Nanobody substitutions against an anti-sigma factor antagonist

The target is the anti-sigma factor antagonist from an Acidobacteriota bacterium.

Target sequence: MIVGERRIGDVTVLDLKGRLVFDEGDAVLREHINALVEGGRTHIVLNLLDVTYVDSCGIGVLVSKFVSLRRKGGDLRLVHVTPRSRRLMEITKLMDVFRIFESEAEAIASFSGEPAA

Starting nanobody, numbered sequentially along its chain: QVQLQESGGGLVQPGGSLRLSCAASGRTDKDSSMGWFRQAPGKGREFVASIFLEDGDTDYTDSVKGRFTISRDNAKNTMYLQMNNLKPEDTATYYCARGYFVPGLDPLLLFKHWGQGTQVTVSS

The predicted pose of the binder on its target:
Amino acid sequence: MIVGERRIGDVTVLDLKGRLVFDEGDAVLREHINALVEGGRTHIVLNLLDVTYVDSCGIGVLVSKFVSLRRKGGDLRLVHVTPRSRRLMEITKLMDVFRIFESEAEAIASFSGEPAA
Amino acid sequence: QVQLQESGGGLVQPGGSLRLSCAASGRTDKDSSMGWFRQAPGKGREFVASIFLEDGDTDYTDSVKGRFTISRDNAKNTMYLQMNNLKPEDTATYYCARGYFVPGLDPLLLFKHWGQGTQVTVSS
């Protein structure tokens, strides 16, 4: 899995490409977000458009990093959730946990007025 | 596969103390929490306390603040609940759980692994 990073003000957009699965994508994403948090960046948008497959370990990383960011006063917000990712989140009762947007612009704007870390 | 085993329940007089233990096995995730929930007869499970595994940060329900203390021994992978100044309304089955705690969300949403429970009875 490849993680692209774009910084738009105090918001960081992560463009995920490939498989968000055990021992492939989950570790890469975890380390990338950990580094952002250590650098004080806690307003994160995940772009899931190019995620081709996700398993329960991949969903687990999303939950664990959401928790970590929320405890630091930030958030993990999602854009372009694919039908496969949506189905898995519905089965696991996670659709109400995340803020999900139809456009990147809306996701980025959603952080306006939020405290910076 | 997460396995959780509670111990330390019993019968105690009002004003007394008990210490609950939860031995855990399975994967380590520093972003997760361990917690205690309780269920009185005829009621749903309610959140009591949680501890964040990465930094030991704690959260408590209001009715136990100042009386209960959650802690963890990382070397033994064991969580504790010290319960002081016990009251009859603390009578319940206490459950150890593992999952995630997020302020502002219902704690039951993200705690997925549960022990079998240990009975605490506070009675004169």

Every structure and effect described here comes from a computed prediction of the interface, not from a measurement.

What does V102L, in the binder's CDR3, do to the starting design? Predicted affinity is higher. Valine packs against target F66 alone, whereas leucine also reaches V67 and R70 on the same helix, so its extra length probably covers more nonpolar surface. This variant becomes the template, the best design so far and the basis for the next.

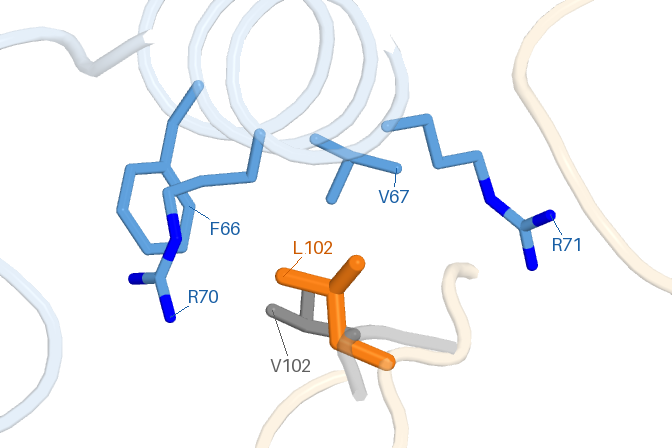
V102L is shown with the old side chain in gray, the new one in orange, and target F66, V67, R70 and R71 in blue. Dashes in these pictures mark polar contacts in a single prediction; the description keeps to bonds found in a majority of the models.

How does F52Y in CDR2 fare? The variant is predicted to bind more tightly and becomes the template. Both rings lie against target R71, and elsewhere binder L109 gains contact with target K93. The added hydroxyl has no evident partner, so the local contacts do not explain the gain.

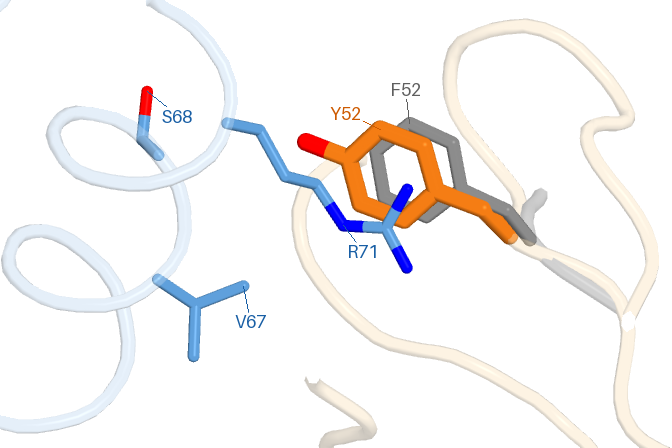
F52Y is shown with target V67, S68 and R71.

What follows from D29T+Y100Q+L102I? Predicted affinity is lower, so the template stays. In CDR1, threonine gives up the aspartate's salt bridge to target R30 and hydrogen bond to S64. In CDR3, Q100 loses packing against target S64, and I102 no longer reaches target R70. Any of these losses could contribute.

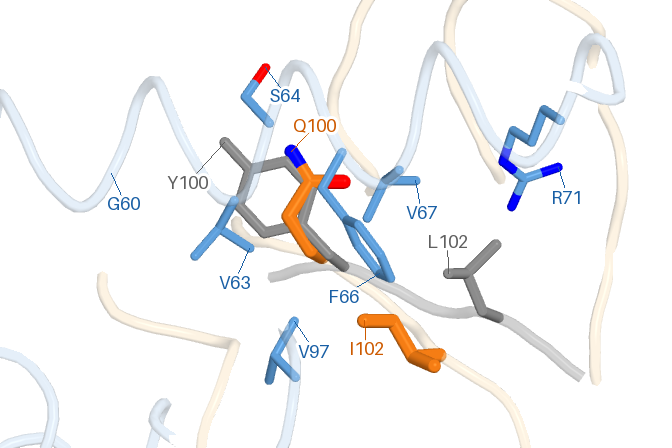
L102I and Y100Q appear with target residues including V63, S64, F66 and V67.

Does shortening an acidic CDR2 side chain with E54D matter? Predicted affinity is about the same, and the template is kept. Glutamate has no stable partner and aspartate only grazes target K72, so there seems little to gain or lose.

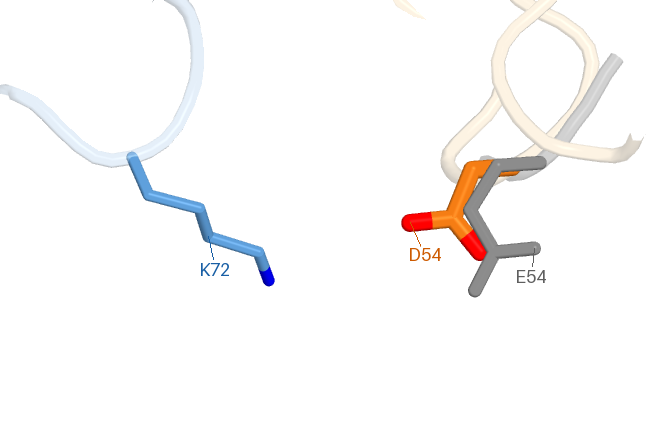
E54D is shown beside target K72.

What about S32A in CDR1? This variant is predicted to bind more weakly and is dropped. Neither residue holds a contact with the target, yet binder D29 loses its bonds to target R30 and S64, while binder D31 trades packing against target S68 for a hydrogen bond to S64. Removing the hydroxyl may rearrange the loop in this template.

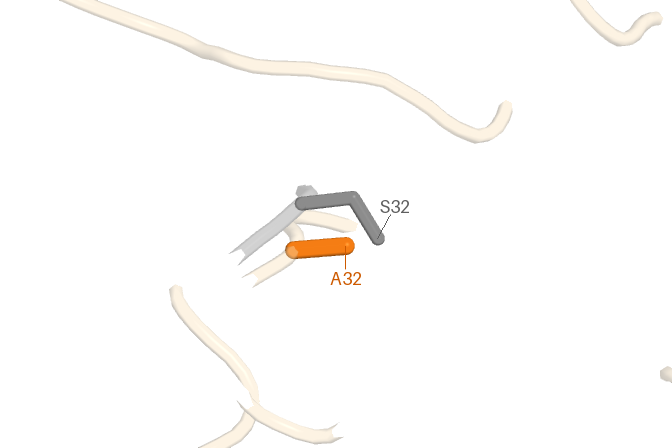
S32A is shown with no target residue near enough to draw.

How does CDR3 respond to Y100L+L102I+L110V? Predicted affinity is far lower, and the template stands. The variant cannot be placed reliably on the target, so its contacts are unknown. Previously, binder Y100 covered target V63, S64 and V67, and binder L102 covered target F66, V67 and R70, while binder L110 was peripheral. Disturbed packing along this helix is a plausible cause.

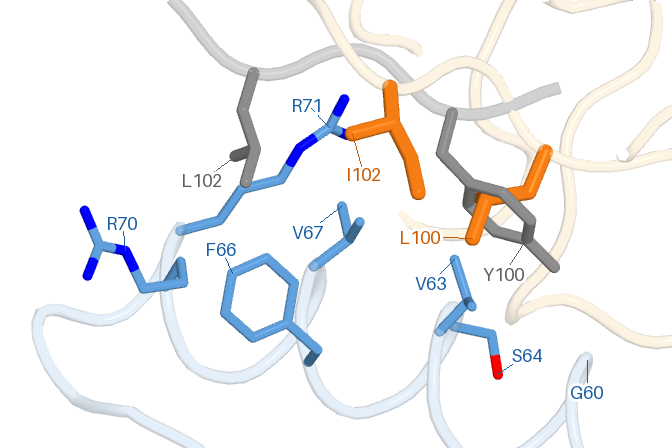
Y100L and L102I appear with target residues including V63, S64, F66, V67 and R70.

What is the effect of E54D+L105I+L109I? Tighter binding is predicted, and all three substitutions enter the template. In CDR3, L105 only brushes target F66, but I105 settles against both F66 and V97. Binder position 109 keeps its contact with target K93, and binder D54 has no stable partner. Isoleucine branches nearer the backbone and may fit the hydrophobic patch better, although L105I is not tested alone.

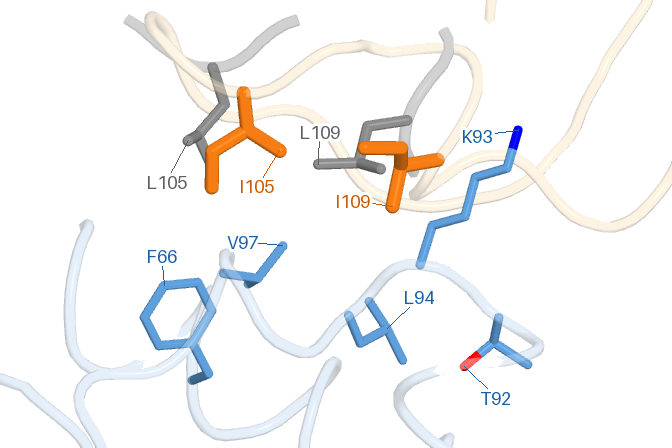
L109I and L105I are shown with target F66, T92, K93, L94 and V97.

Where does K30S+F101Y+K112L lead? It leads to lower predicted affinity and is set aside. Binder position 101 loses its backbone hydrogen bond to target R71, while position 30 stays out of steady contact and position 112 remains marginal. The lost bond may matter, and a new salt bridge from binder D55 to target R71 apparently does not make up the difference.

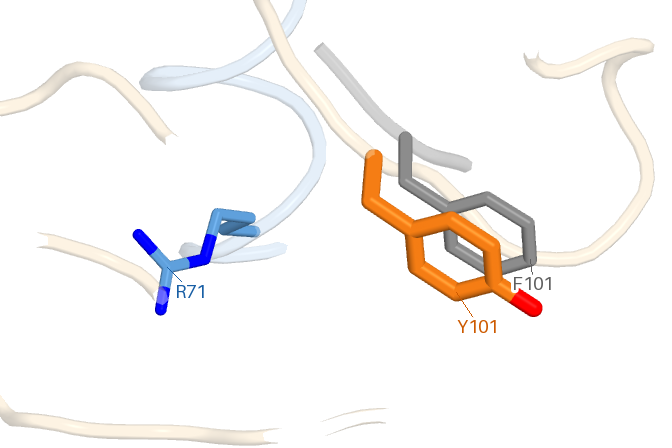
F101Y is shown next to target R71.

What happens with D31W+S33V+Y52F? The variant is predicted to bind far more weakly and is discarded. No dependable bound arrangement emerges. In the template, binder D31 pairs with target K65 and rests against S68, and a bulky, neutral tryptophan cannot supply that salt bridge. Y52F also undoes an earlier gain, and S33V alters a residue at the edge of target R71, so the cause may be shared.

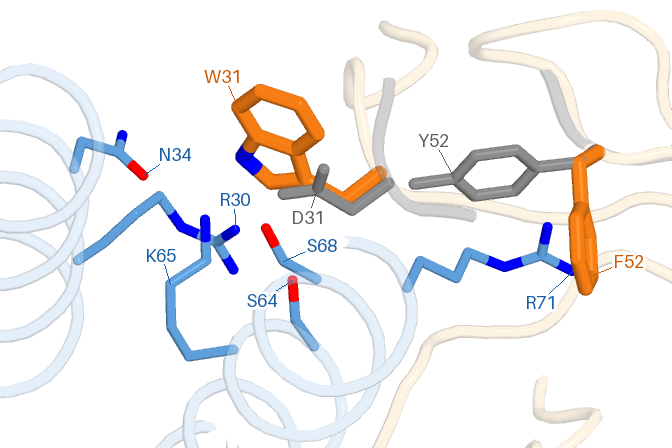
D31W and Y52F are laid onto the template's pose, with target residues including R30, K65, S68 and R71.

What does F101Y do by itself? Predicted affinity hardly moves, and the template keeps phenylalanine. The hydrogen bond to target R71 survives, as is reasonable for a bond made by the backbone. The decline with K30S+F101Y+K112L therefore probably involves the other substitutions or their combination with this one.

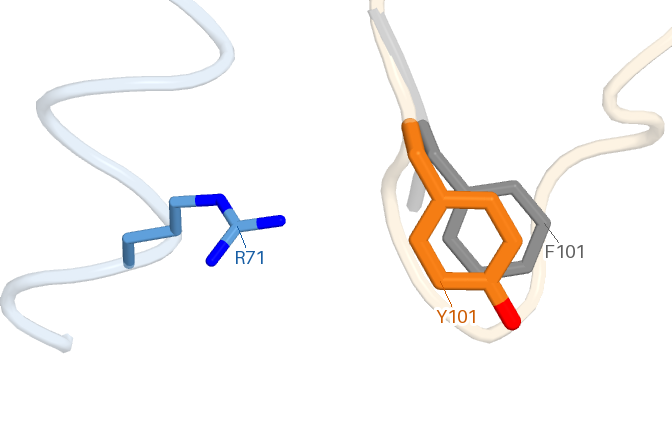
F101Y appears with target R71.

How does Y52S+D57N+I109F compare with the template? Its predicted affinity is far lower, so it is not kept. In CDR2, serine loses most of the ring's contact with target R71, and neutral N57 loses the salt bridge to it. Binder F109 only skims target K93 and L94, the nanobody shifts, and binder I105 parts from target V97. Weakening both patches together probably accounts for the large drop.

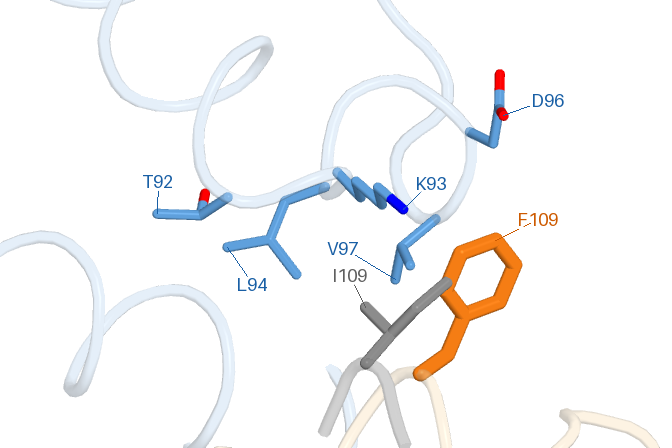
I109F is shown with target T92, K93, L94, D96 and V97.

What if Y52T replaces the ring with a small polar side chain? Predicted binding is about equally tight, and the template is unchanged. Threonine scarcely reaches target R71, and binder D57 loses its salt bridge there, but binder D31 gains a backbone hydrogen bond to that arginine, which may compensate. A ring at position 52 seems dispensable.

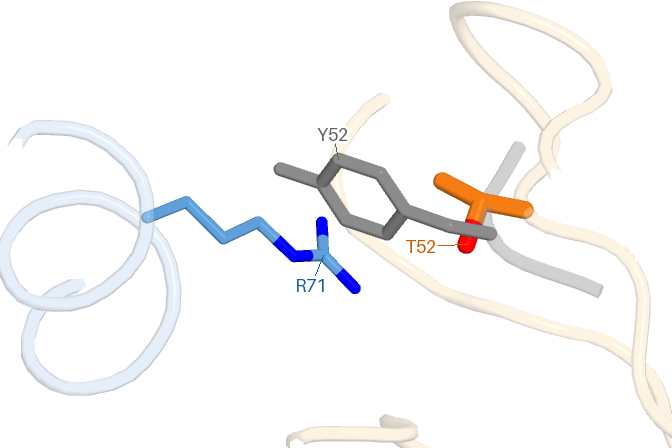
Y52T is shown beside target R71.

And what if Y52W enlarges the ring? Again predicted affinity is about level, so tyrosine stays. Tryptophan lies against target V67 as well as R71, and the nanobody moves. Binder D54 and D55 gain salt bridges to target R71, while the CDR1 aspartates lose theirs to target R30 and K65. The gains and losses appear to cancel.

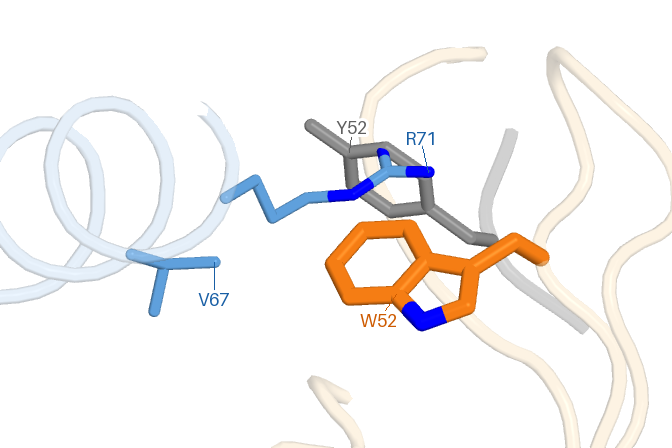
Y52W is shown with target V67 and R71.

What comes of Y52D+F101N+L102E? Much weaker binding is predicted, and the template remains. Both new acids pair with target R71, but binder D57 and N101 no longer bond to it, and binder D31 loses target K65. Binder E102 also gives up the packing against target F66 and R70. Crowding charge around one arginine seems a poor exchange for that nonpolar contact.

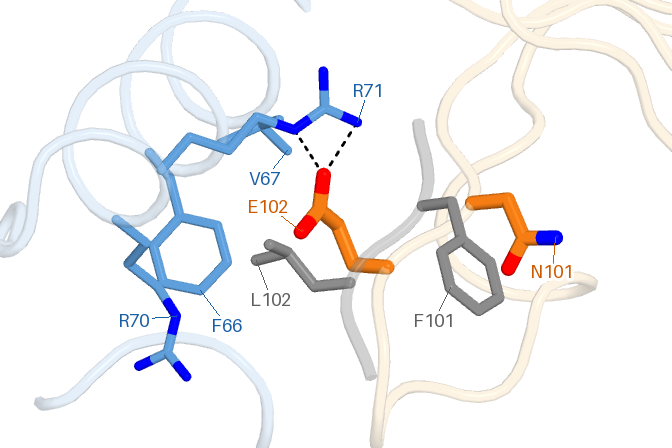
L102E and F101N appear with target F66, V67, R70 and R71.

How does I105L+I109L+K112A turn out? Predicted affinity is lower, so the isoleucines stay. Binder L105 withdraws from target V97 and only grazes F66, although binder L109 now reaches V97 alongside target K93. K112A removes a faint contact with target T92. The result fits a preference for isoleucine at 105 without isolating it.

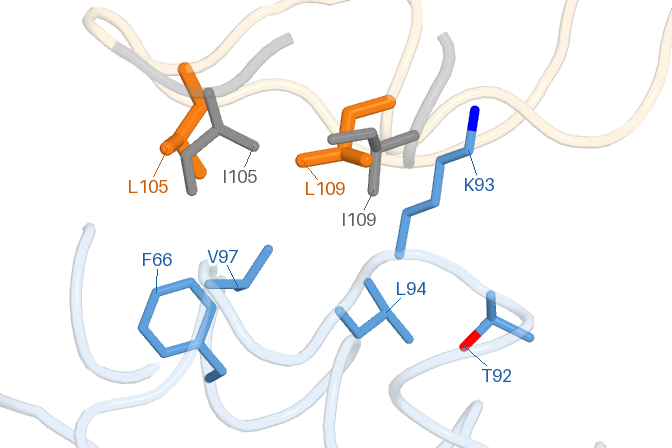
I109L and I105L are shown with target F66, T92, K93, L94 and V97.

What does K30S+S32A+D55N do? The variant is predicted to bind more tightly and becomes the template. Binder positions 30 and 32 have no lasting target contact before or after, and N55 comes only lightly against target R71. That arginine now pairs with binder D54 instead of D57 and loses its bond to the backbone of binder F101. These contacts do not clearly explain the gain. S32A alone lowers predicted affinity in an earlier template, so its effect may depend on context or be outweighed here.

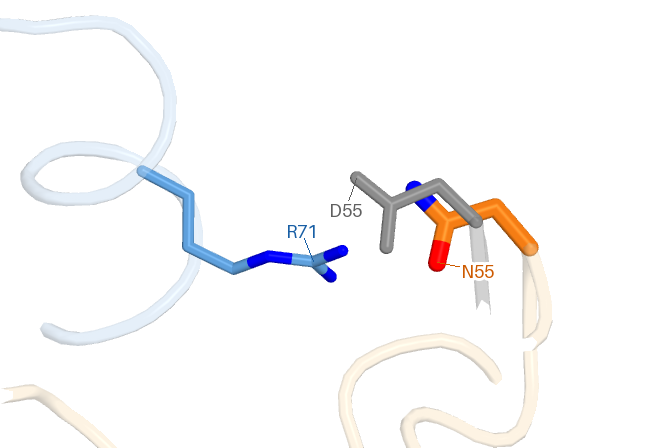
D55N is shown beside target R71.

The best design overall carries K30S+S32A+F52Y+E54D+D55N+V102L+L105I+L109I. It is predicted to bind far more tightly than the starting nanobody, and its interface is modelled with confidence.

Final sequence: QVQLQESGGGLVQPGGSLRLSCAASGRTDSDASMGWFRQAPGKGREFVASIYLDNGDTDYTDSVKGRFTISRDNAKNTMYLQMNNLKPEDTATYYCARGYFLPGIDPLILFKHWGQGTQVTVSS

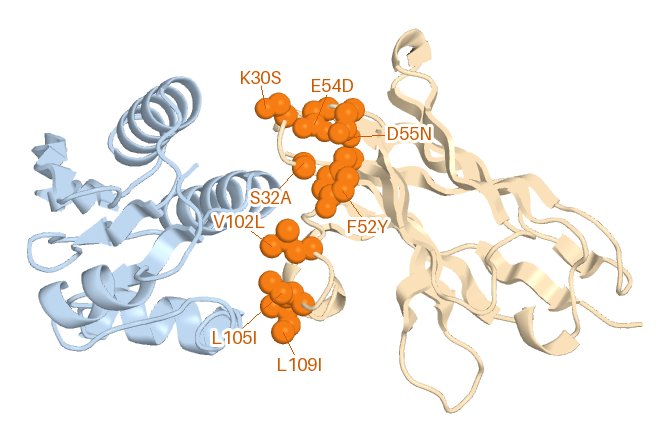
The whole final complex is shown with the target in pale blue, the binder in pale orange, and side chains that differ from the start as orange spheres.

Against this target, the predictions favor well-fitted aromatic and aliphatic side chains in CDR3: tyrosine at 100 over target V63, S64 and V67, leucine at 102 over target F66, V67 and R70, and probably isoleucine at 105 against target F66 and V97. Around that core they favor acids facing the target's basic residues, with binder D29 at target R30, binder D31 at target K65, and a CDR2 aspartate, at 54 or 57, at target R71. At binder position 52, tyrosine does better than phenylalanine, and threonine and tryptophan do about as well as tyrosine.

The predictions disfavor variants that replace the CDR1 aspartates, shrink binder Y100, put isoleucine or glutamate at 102, or remove both ring packing and charge from beside target R71. Each of those cautions rests on substitutions made in groups, so it applies most firmly to the combinations tried.